# Fitting a minibinder to a flavodoxin surface

How do you cover a greasy patch that has charges scattered around it? The site before us, on a flavodoxin family protein from Bacillaceae, mixes phenylalanines and leucines with lysines and glutamates. A binder has to bury nonpolar surface while leaving the charged groups a partner or access to water.

Here is the target: MKVARILTCNKVIVLYSLKGNTRGMLDEINLNNYDFIDISKCENLNLTQYETVLIGTSTYGRGVPPKPFFKFKNELLKLNNKKIGLFGSGNSHYEHYCGALDLLEELLNENNEILFKYKFESYPNKRAKEEFYKLMKEWCDD

And here is our 66-residue starting minibinder: QEDFFDAFLYQLKGFTSSGFSYNDEELEEYVDFLAIIFERRGLPRGARELRERRRRIRARRRRRRR

Nothing here has been measured: every structure and every effect on binding is a model's prediction. Each candidate is compared with the parent sequence, the best design so far, and every change is made in the binder.

## The binder's two helices and connecting loop

We begin with Q11T+Y30G+F33E, one change in helix 1 and two in helix 2. The parent has no reliable pose, so we cannot say what its residues touch. For this binder, the combination is predicted to hinder binding. No dependable pose emerges. Losing two aromatic rings may remove useful nonpolar surface, and glycine tends to loosen a helix.

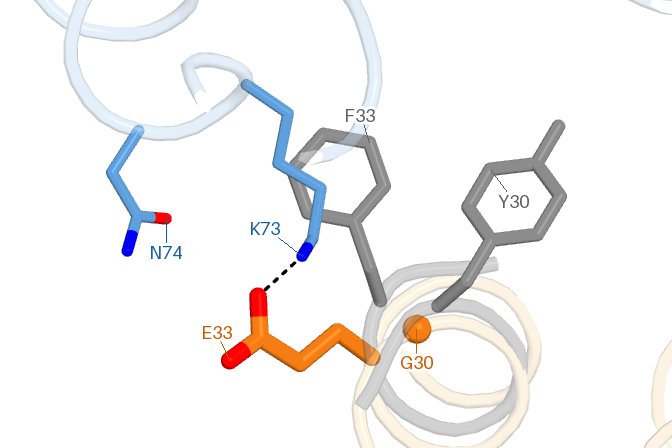
Y30G and F33E near target K73 and N74, with the old binder laid onto the new pose; old side chains are gray, new ones orange and target residues blue. The close-ups each come from a single predicted structure, whose polar contacts are dashed; the text follows the consensus of the predictions, so the two can differ.

F20Y+R40Y+R41E alters the loop and two helix 2 arginines, again with no known contacts. The likely effect is that binding gets weaker. The candidate sheds positive charge, but its placement remains uncertain.

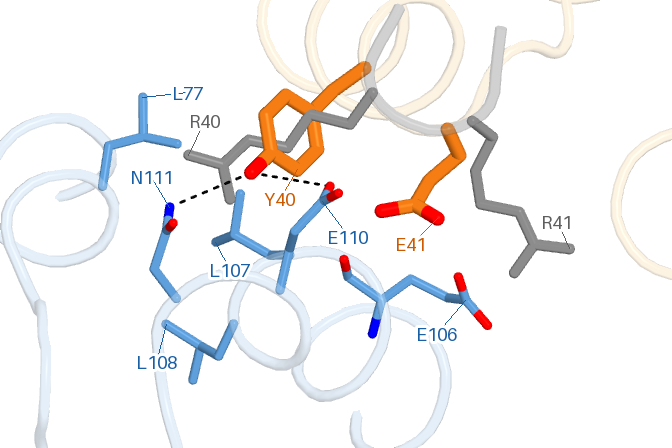
R40Y and R41E with target L77, E106, L107 and E110.

Next, F20L+Y30R+F33Y replaces three aromatics in the same unplaced parent. This weakens predicted binding. There are no trustworthy contacts to explain why, though arginine at 30 would be costly to bury.

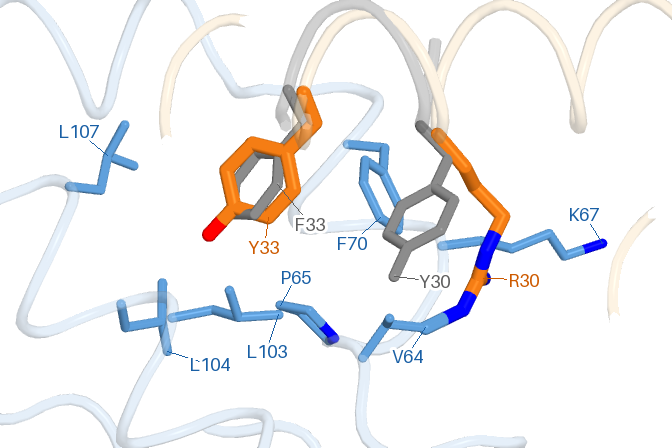
Y30R and F33Y with target V64, P65, F70 and L103.

D32H+F33V+R40Y stays within helix 2, whose partners are unknown. Against the parent sequence, it likely loses on binding. The pose is still unresolved; valine is smaller than phenylalanine and less comfortable in a helix, which may contribute.

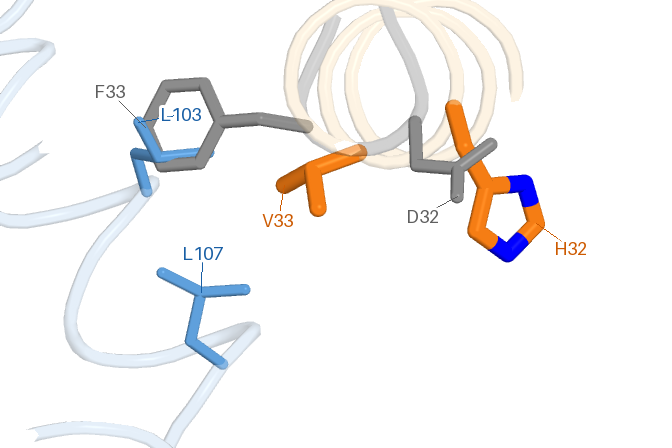
D32H and F33V near target L103 and L107, with the old binder laid onto the new pose.

F15L+D32N+F33Y makes three conservative swaps at residues with no assigned contacts. For this binder, they are expected to hinder binding. The model offers neither a firm pose nor a way to divide the blame.

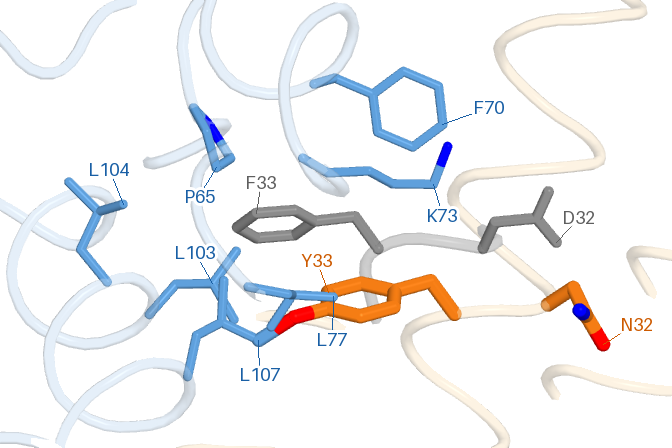
D32N and F33Y with target P65, F70, K73 and L107.

Now F8A alone removes a helix 1 ring whose surroundings we cannot define. The likely effect is that binding gets neither stronger nor weaker. The alanine makes no steady target contact, and the ring seems dispensable in this background. We keep the parent.

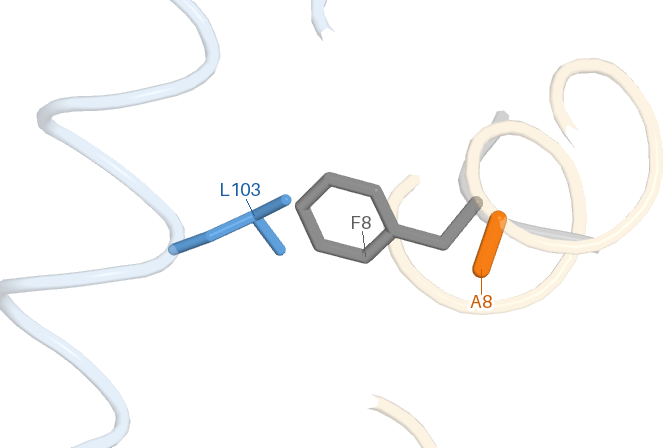
F8A with target L103.

F15L+E26H+E29R trims a helix 1 ring and replaces two helix 2 acids, none with established partners. It weakens binding in the prediction. No pose settles, so it is only a guess that added positive charge suits the target's lysines poorly.

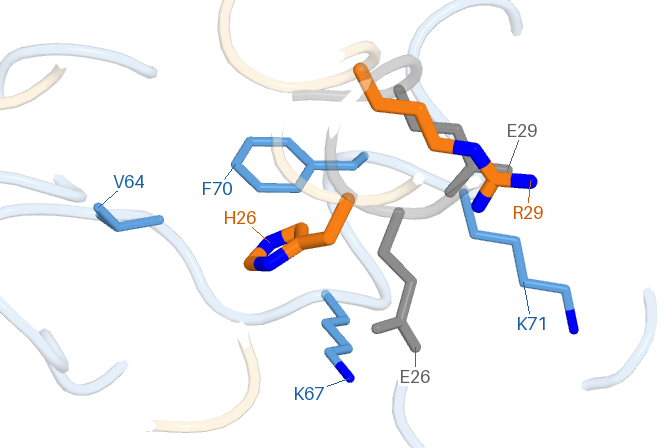
E26H and E29R with target V64, K67, F70 and K71.

A7M+D32L+I36L+R40T changes four unplaced residues across both helices. Against the parent sequence, it likely loses on binding. The pose stays uncertain, so extra hydrophobicity is apparently not enough.

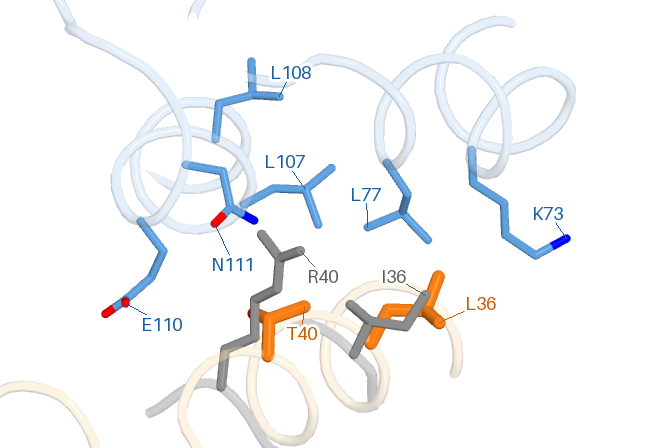
I36L and R40T with target K73, L77, L107 and E110.

F20T+F33V+R40L shortens three side chains in the loop and helix 2, also without known partners. For this binder, the model says they hinder binding. No contacts emerge to explain the result.

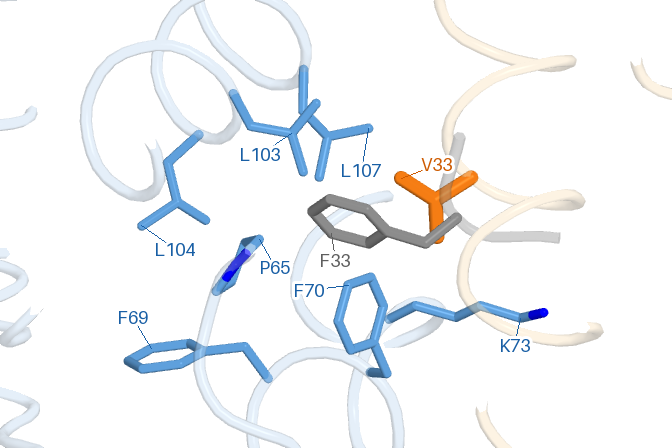
F33V with target P65, F69, F70 and L107.

Y22F+D32N+F33Q+L34E alters the loop and three consecutive helix 2 residues, none reliably placed. The likely effect is that binding gets weaker. The pose remains doubtful, and making two nonpolar positions polar could harm either the fold or the interface.

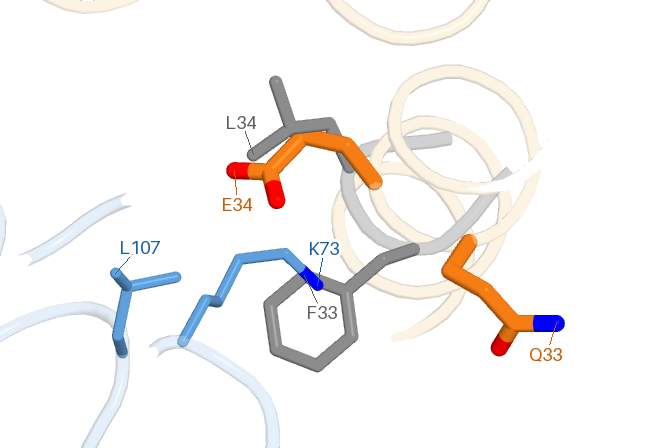
F33Q and L34E near target K73 and L107, with the old binder laid onto the new pose.

Q11H+F20R+F33Q touches both helices and the loop, where contacts are still undefined. It weakens computed binding, again without a credible pose. Notice that every candidate replacing binder F33 so far has lost, although always with other changes alongside.

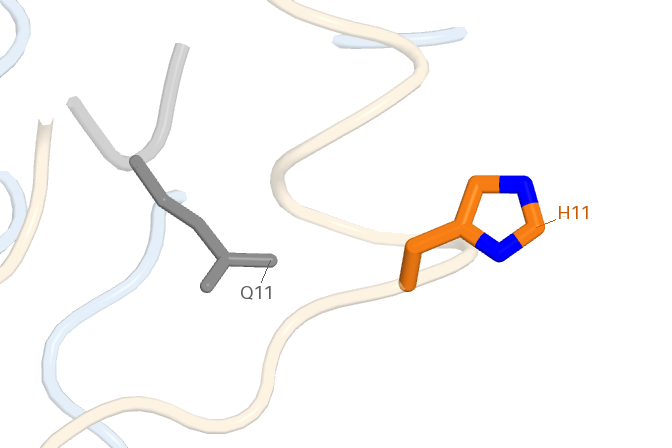
Q11H, with the old binder laid onto the new pose and no target residue close enough to draw.

## The face of helix 2

Y30M exchanges a helix 2 tyrosine, with no assignable contact, for methionine. Against the parent sequence, it likely wins on binding. We now have a credible pose, with M30 resting against target F70, and this single change earns the credit. A flexible, nonpolar chain probably fits here better than a rigid phenol. That would also fit the losses of candidates carrying glycine or arginine here. Y30M is carried forward.

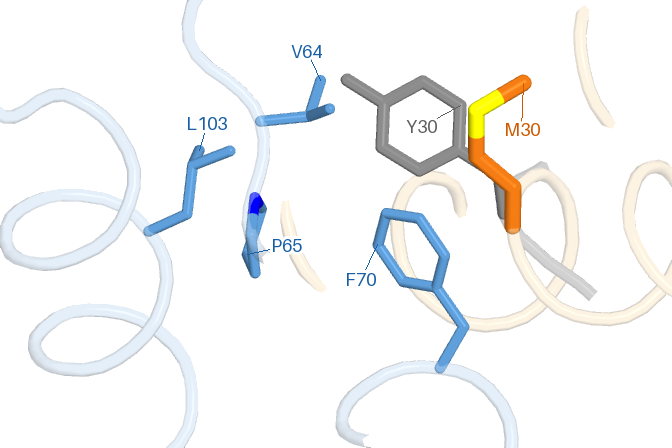
Y30M with target V64, P65, F70 and L103.

Consider F4Y+E29K+F33I. In helix 1, F4 lies against target H96 and L103. In helix 2, E29 meets target F70 and K71, while F33 nestles among target P65, F69, F70, K73 and L107. For this binder, the set is predicted to hinder binding severely. The reliable pose disappears. Isoleucine may underfill the ring's space, and lysine may repel target K71, but we cannot separate these effects from the added hydroxyl at 4.

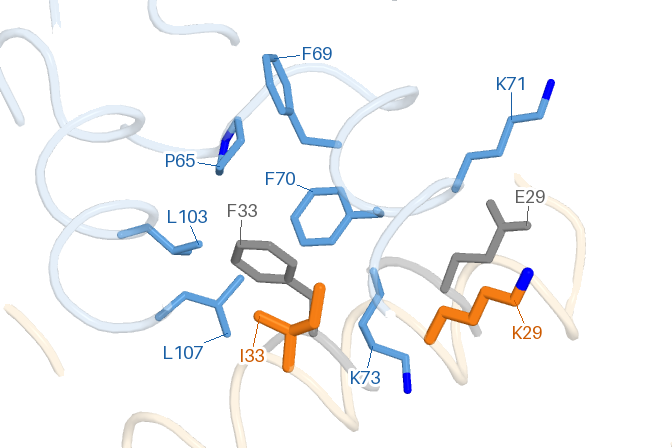
E29K and F33I with target F69, F70, K71 and L107.

## Helix 1, the loop and the edges of the patch

Now take D3S+F5Y+A7D+E29Q. Binder D3 has no steady contact, F5 grazes target L103, A7 brushes target E95 and H96, and E29 lies on target F70 and K71. The likely effect is that binding gets stronger. Q29 keeps both neighbors, suggesting that this position can do without a negative charge. S3 and Y5 make no lasting contact, and D7 sits near the like charge of target E95, so the contacts do not explain the gain. All four changes stay.

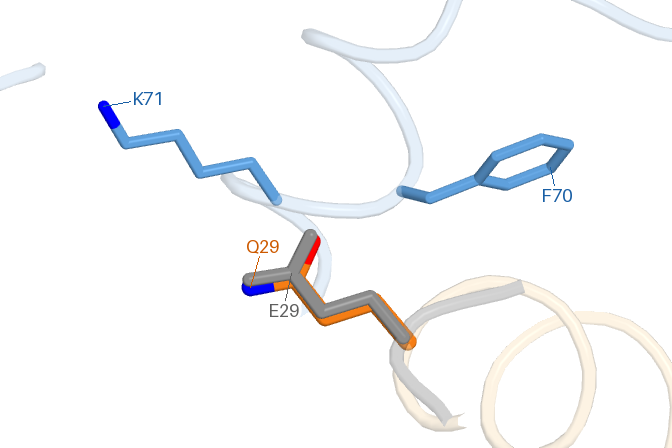
E29Q with target F70 and K71.

In S21D+D32N+A35L, loop residue S21 starts with a backbone hydrogen bond to target K67. On helix 2, D32 just reaches target K73 and A35 has no regular partner. The combination improves predicted binding. Those contacts stay much the same, but binder I36 now packs against target L107. Helix 2 may sit more snugly, and aspartate may complement the nearby lysine. This becomes the parent sequence.

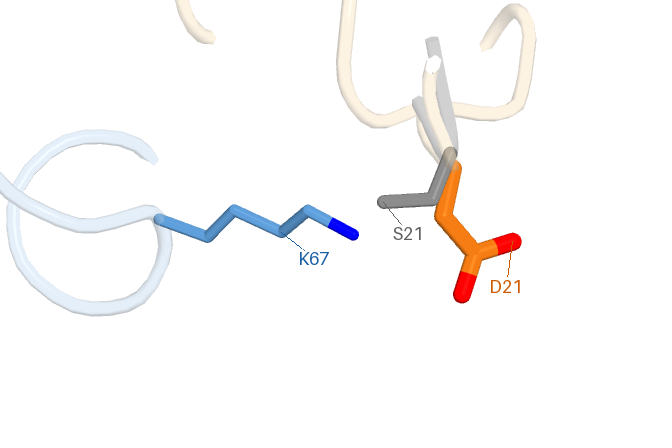
S21D with target K67.

F4L+Y10E+I36V comes next. F4 touches target H96, G99 and L103, Y10 has no steady partner, and I36 contacts target K73 and L107. Against the parent sequence, this likely wins on binding. L4 keeps target H96 and L103 while trading G99 for G63, V36 adds target L77, and E10 stays free. Binder Y5 gains target L103, and binder F8 shifts from target G63 to P65 and F70. Smaller side chains may let both helices settle closer. We keep all three.

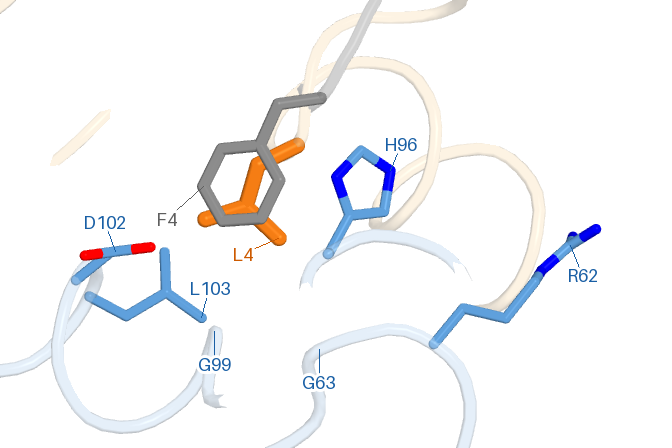
F4L with target G63, H96, G99 and L103.

Now for Q11E+E25Q+E26D+Q29D. Q11 packs against target R62 and hydrogen-bonds to its backbone. E25 has no steady contact, E26 forms a salt bridge with target K67, and Q29 spans target F70 and K71. For this binder, the changes are expected to hinder binding. D26 keeps the salt bridge and Q25 remains free, but E11 loses the hydrogen bond and D29 no longer reaches target K71. Binder L4 and Y5 also lose target L103, and F8 loses target P65. Shorter reach and a shifted helix 1 could both contribute.

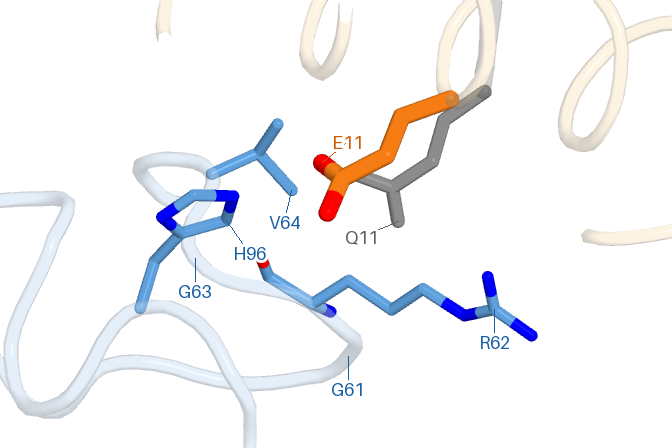
Q11E with target G61, R62, G63 and V64.

With F8A+S17N+Y22W we revisit F8, which now contacts target V64, P65, F70 and L103. S17, also in helix 1, has no steady partner, and loop residue Y22 leans on target K67. The likely effect is that binding gets stronger. A8 only skims target V64 and L103 and N17 stays free, but W22 spreads across target Y60, K67 and F70. Binder Y5, F15 and F33 pick up target E106, Y60 and P65, respectively. The broad indole plausibly helps, perhaps using room freed at 8. F8A alone was neutral in an earlier background, so we credit the set and carry it forward.

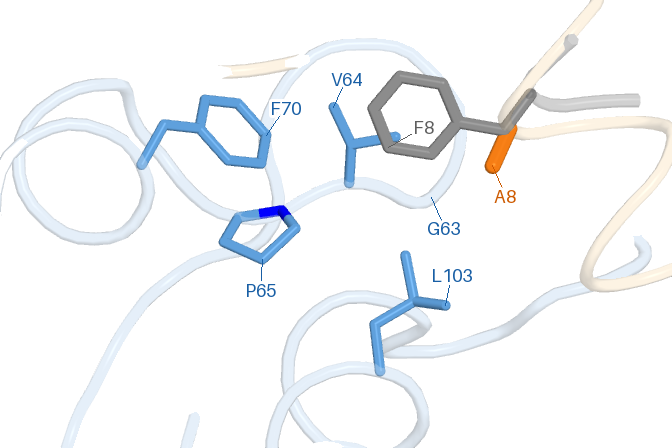
F8A with target V64, P65, F70 and L103.

Q11E+K13T+F15N lies entirely in helix 1. Q11 holds target R62 through packing and a hydrogen bond to its backbone, K13 has no steady contact, and F15 rests on target Y60. The combination greatly weakens predicted binding. This time E11 keeps the hydrogen bond, packing on target V64 instead. Binder D7 and E10 gain target R62, E10 through a salt bridge, while T13 stays free. But N15 and W22 both lose target Y60, and F33 loses target P65. The new salt bridge apparently cannot repay the lost aromatic packing.

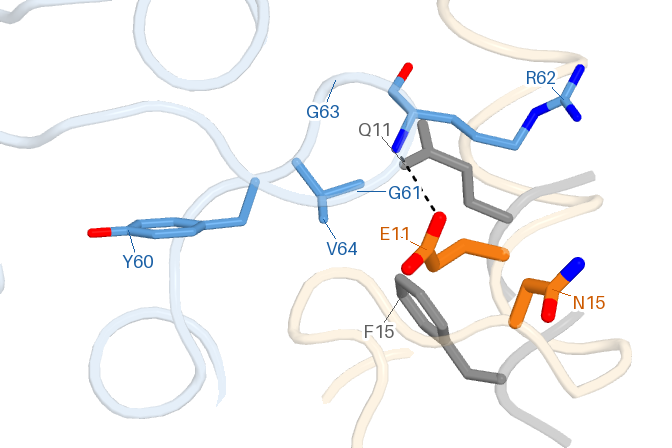
Q11E and F15N with target Y60, R62 and V64.

## The interface as a whole

The best design is the candidate that added F8A+S17N+Y22W. It has a confidently modelled interface and is predicted to bind far better than the start.

Its sequence is: QESLYDDALEQLKGFTNSGFDWNDEELEQMVNFLLVIFERRGLPRGARELRERRRRIRARRRRRRR

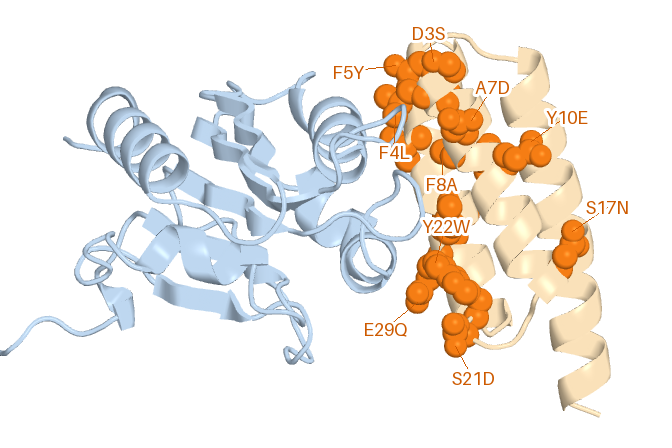
The final complex, with the target pale blue, the binder pale orange and side chains that differ from the start as orange spheres.

So what does this target want? The predictions favor a nonpolar center on helix 2: flexible M30 against target V64 and F70, the F33 ring among target P65, F69, F70, L104 and L107, and aliphatic V36 and I37 reaching target L77 and L103. They favor aromatics at binder 15 and 22 over target Y60, and leucine at 4 with tyrosine at 5 around target L103. Position 8 can be small.

Around that center, the favored design has polar partners. Binder Q11 hydrogen-bonds to the backbone of target R62, S3 and D7 to target H96, Y5 to target E106, and the D21 backbone to target K67. Binder E26 and R40 form salt bridges with target K67 and E110, and Q29 is long enough to span target F70 and K71.

The predictions argue against replacing F33 or F15, against positive charge or a short acid at 29, and against glutamate at 11. Those warnings all come from combined changes; only methionine at 30 shows a predicted benefit on its own.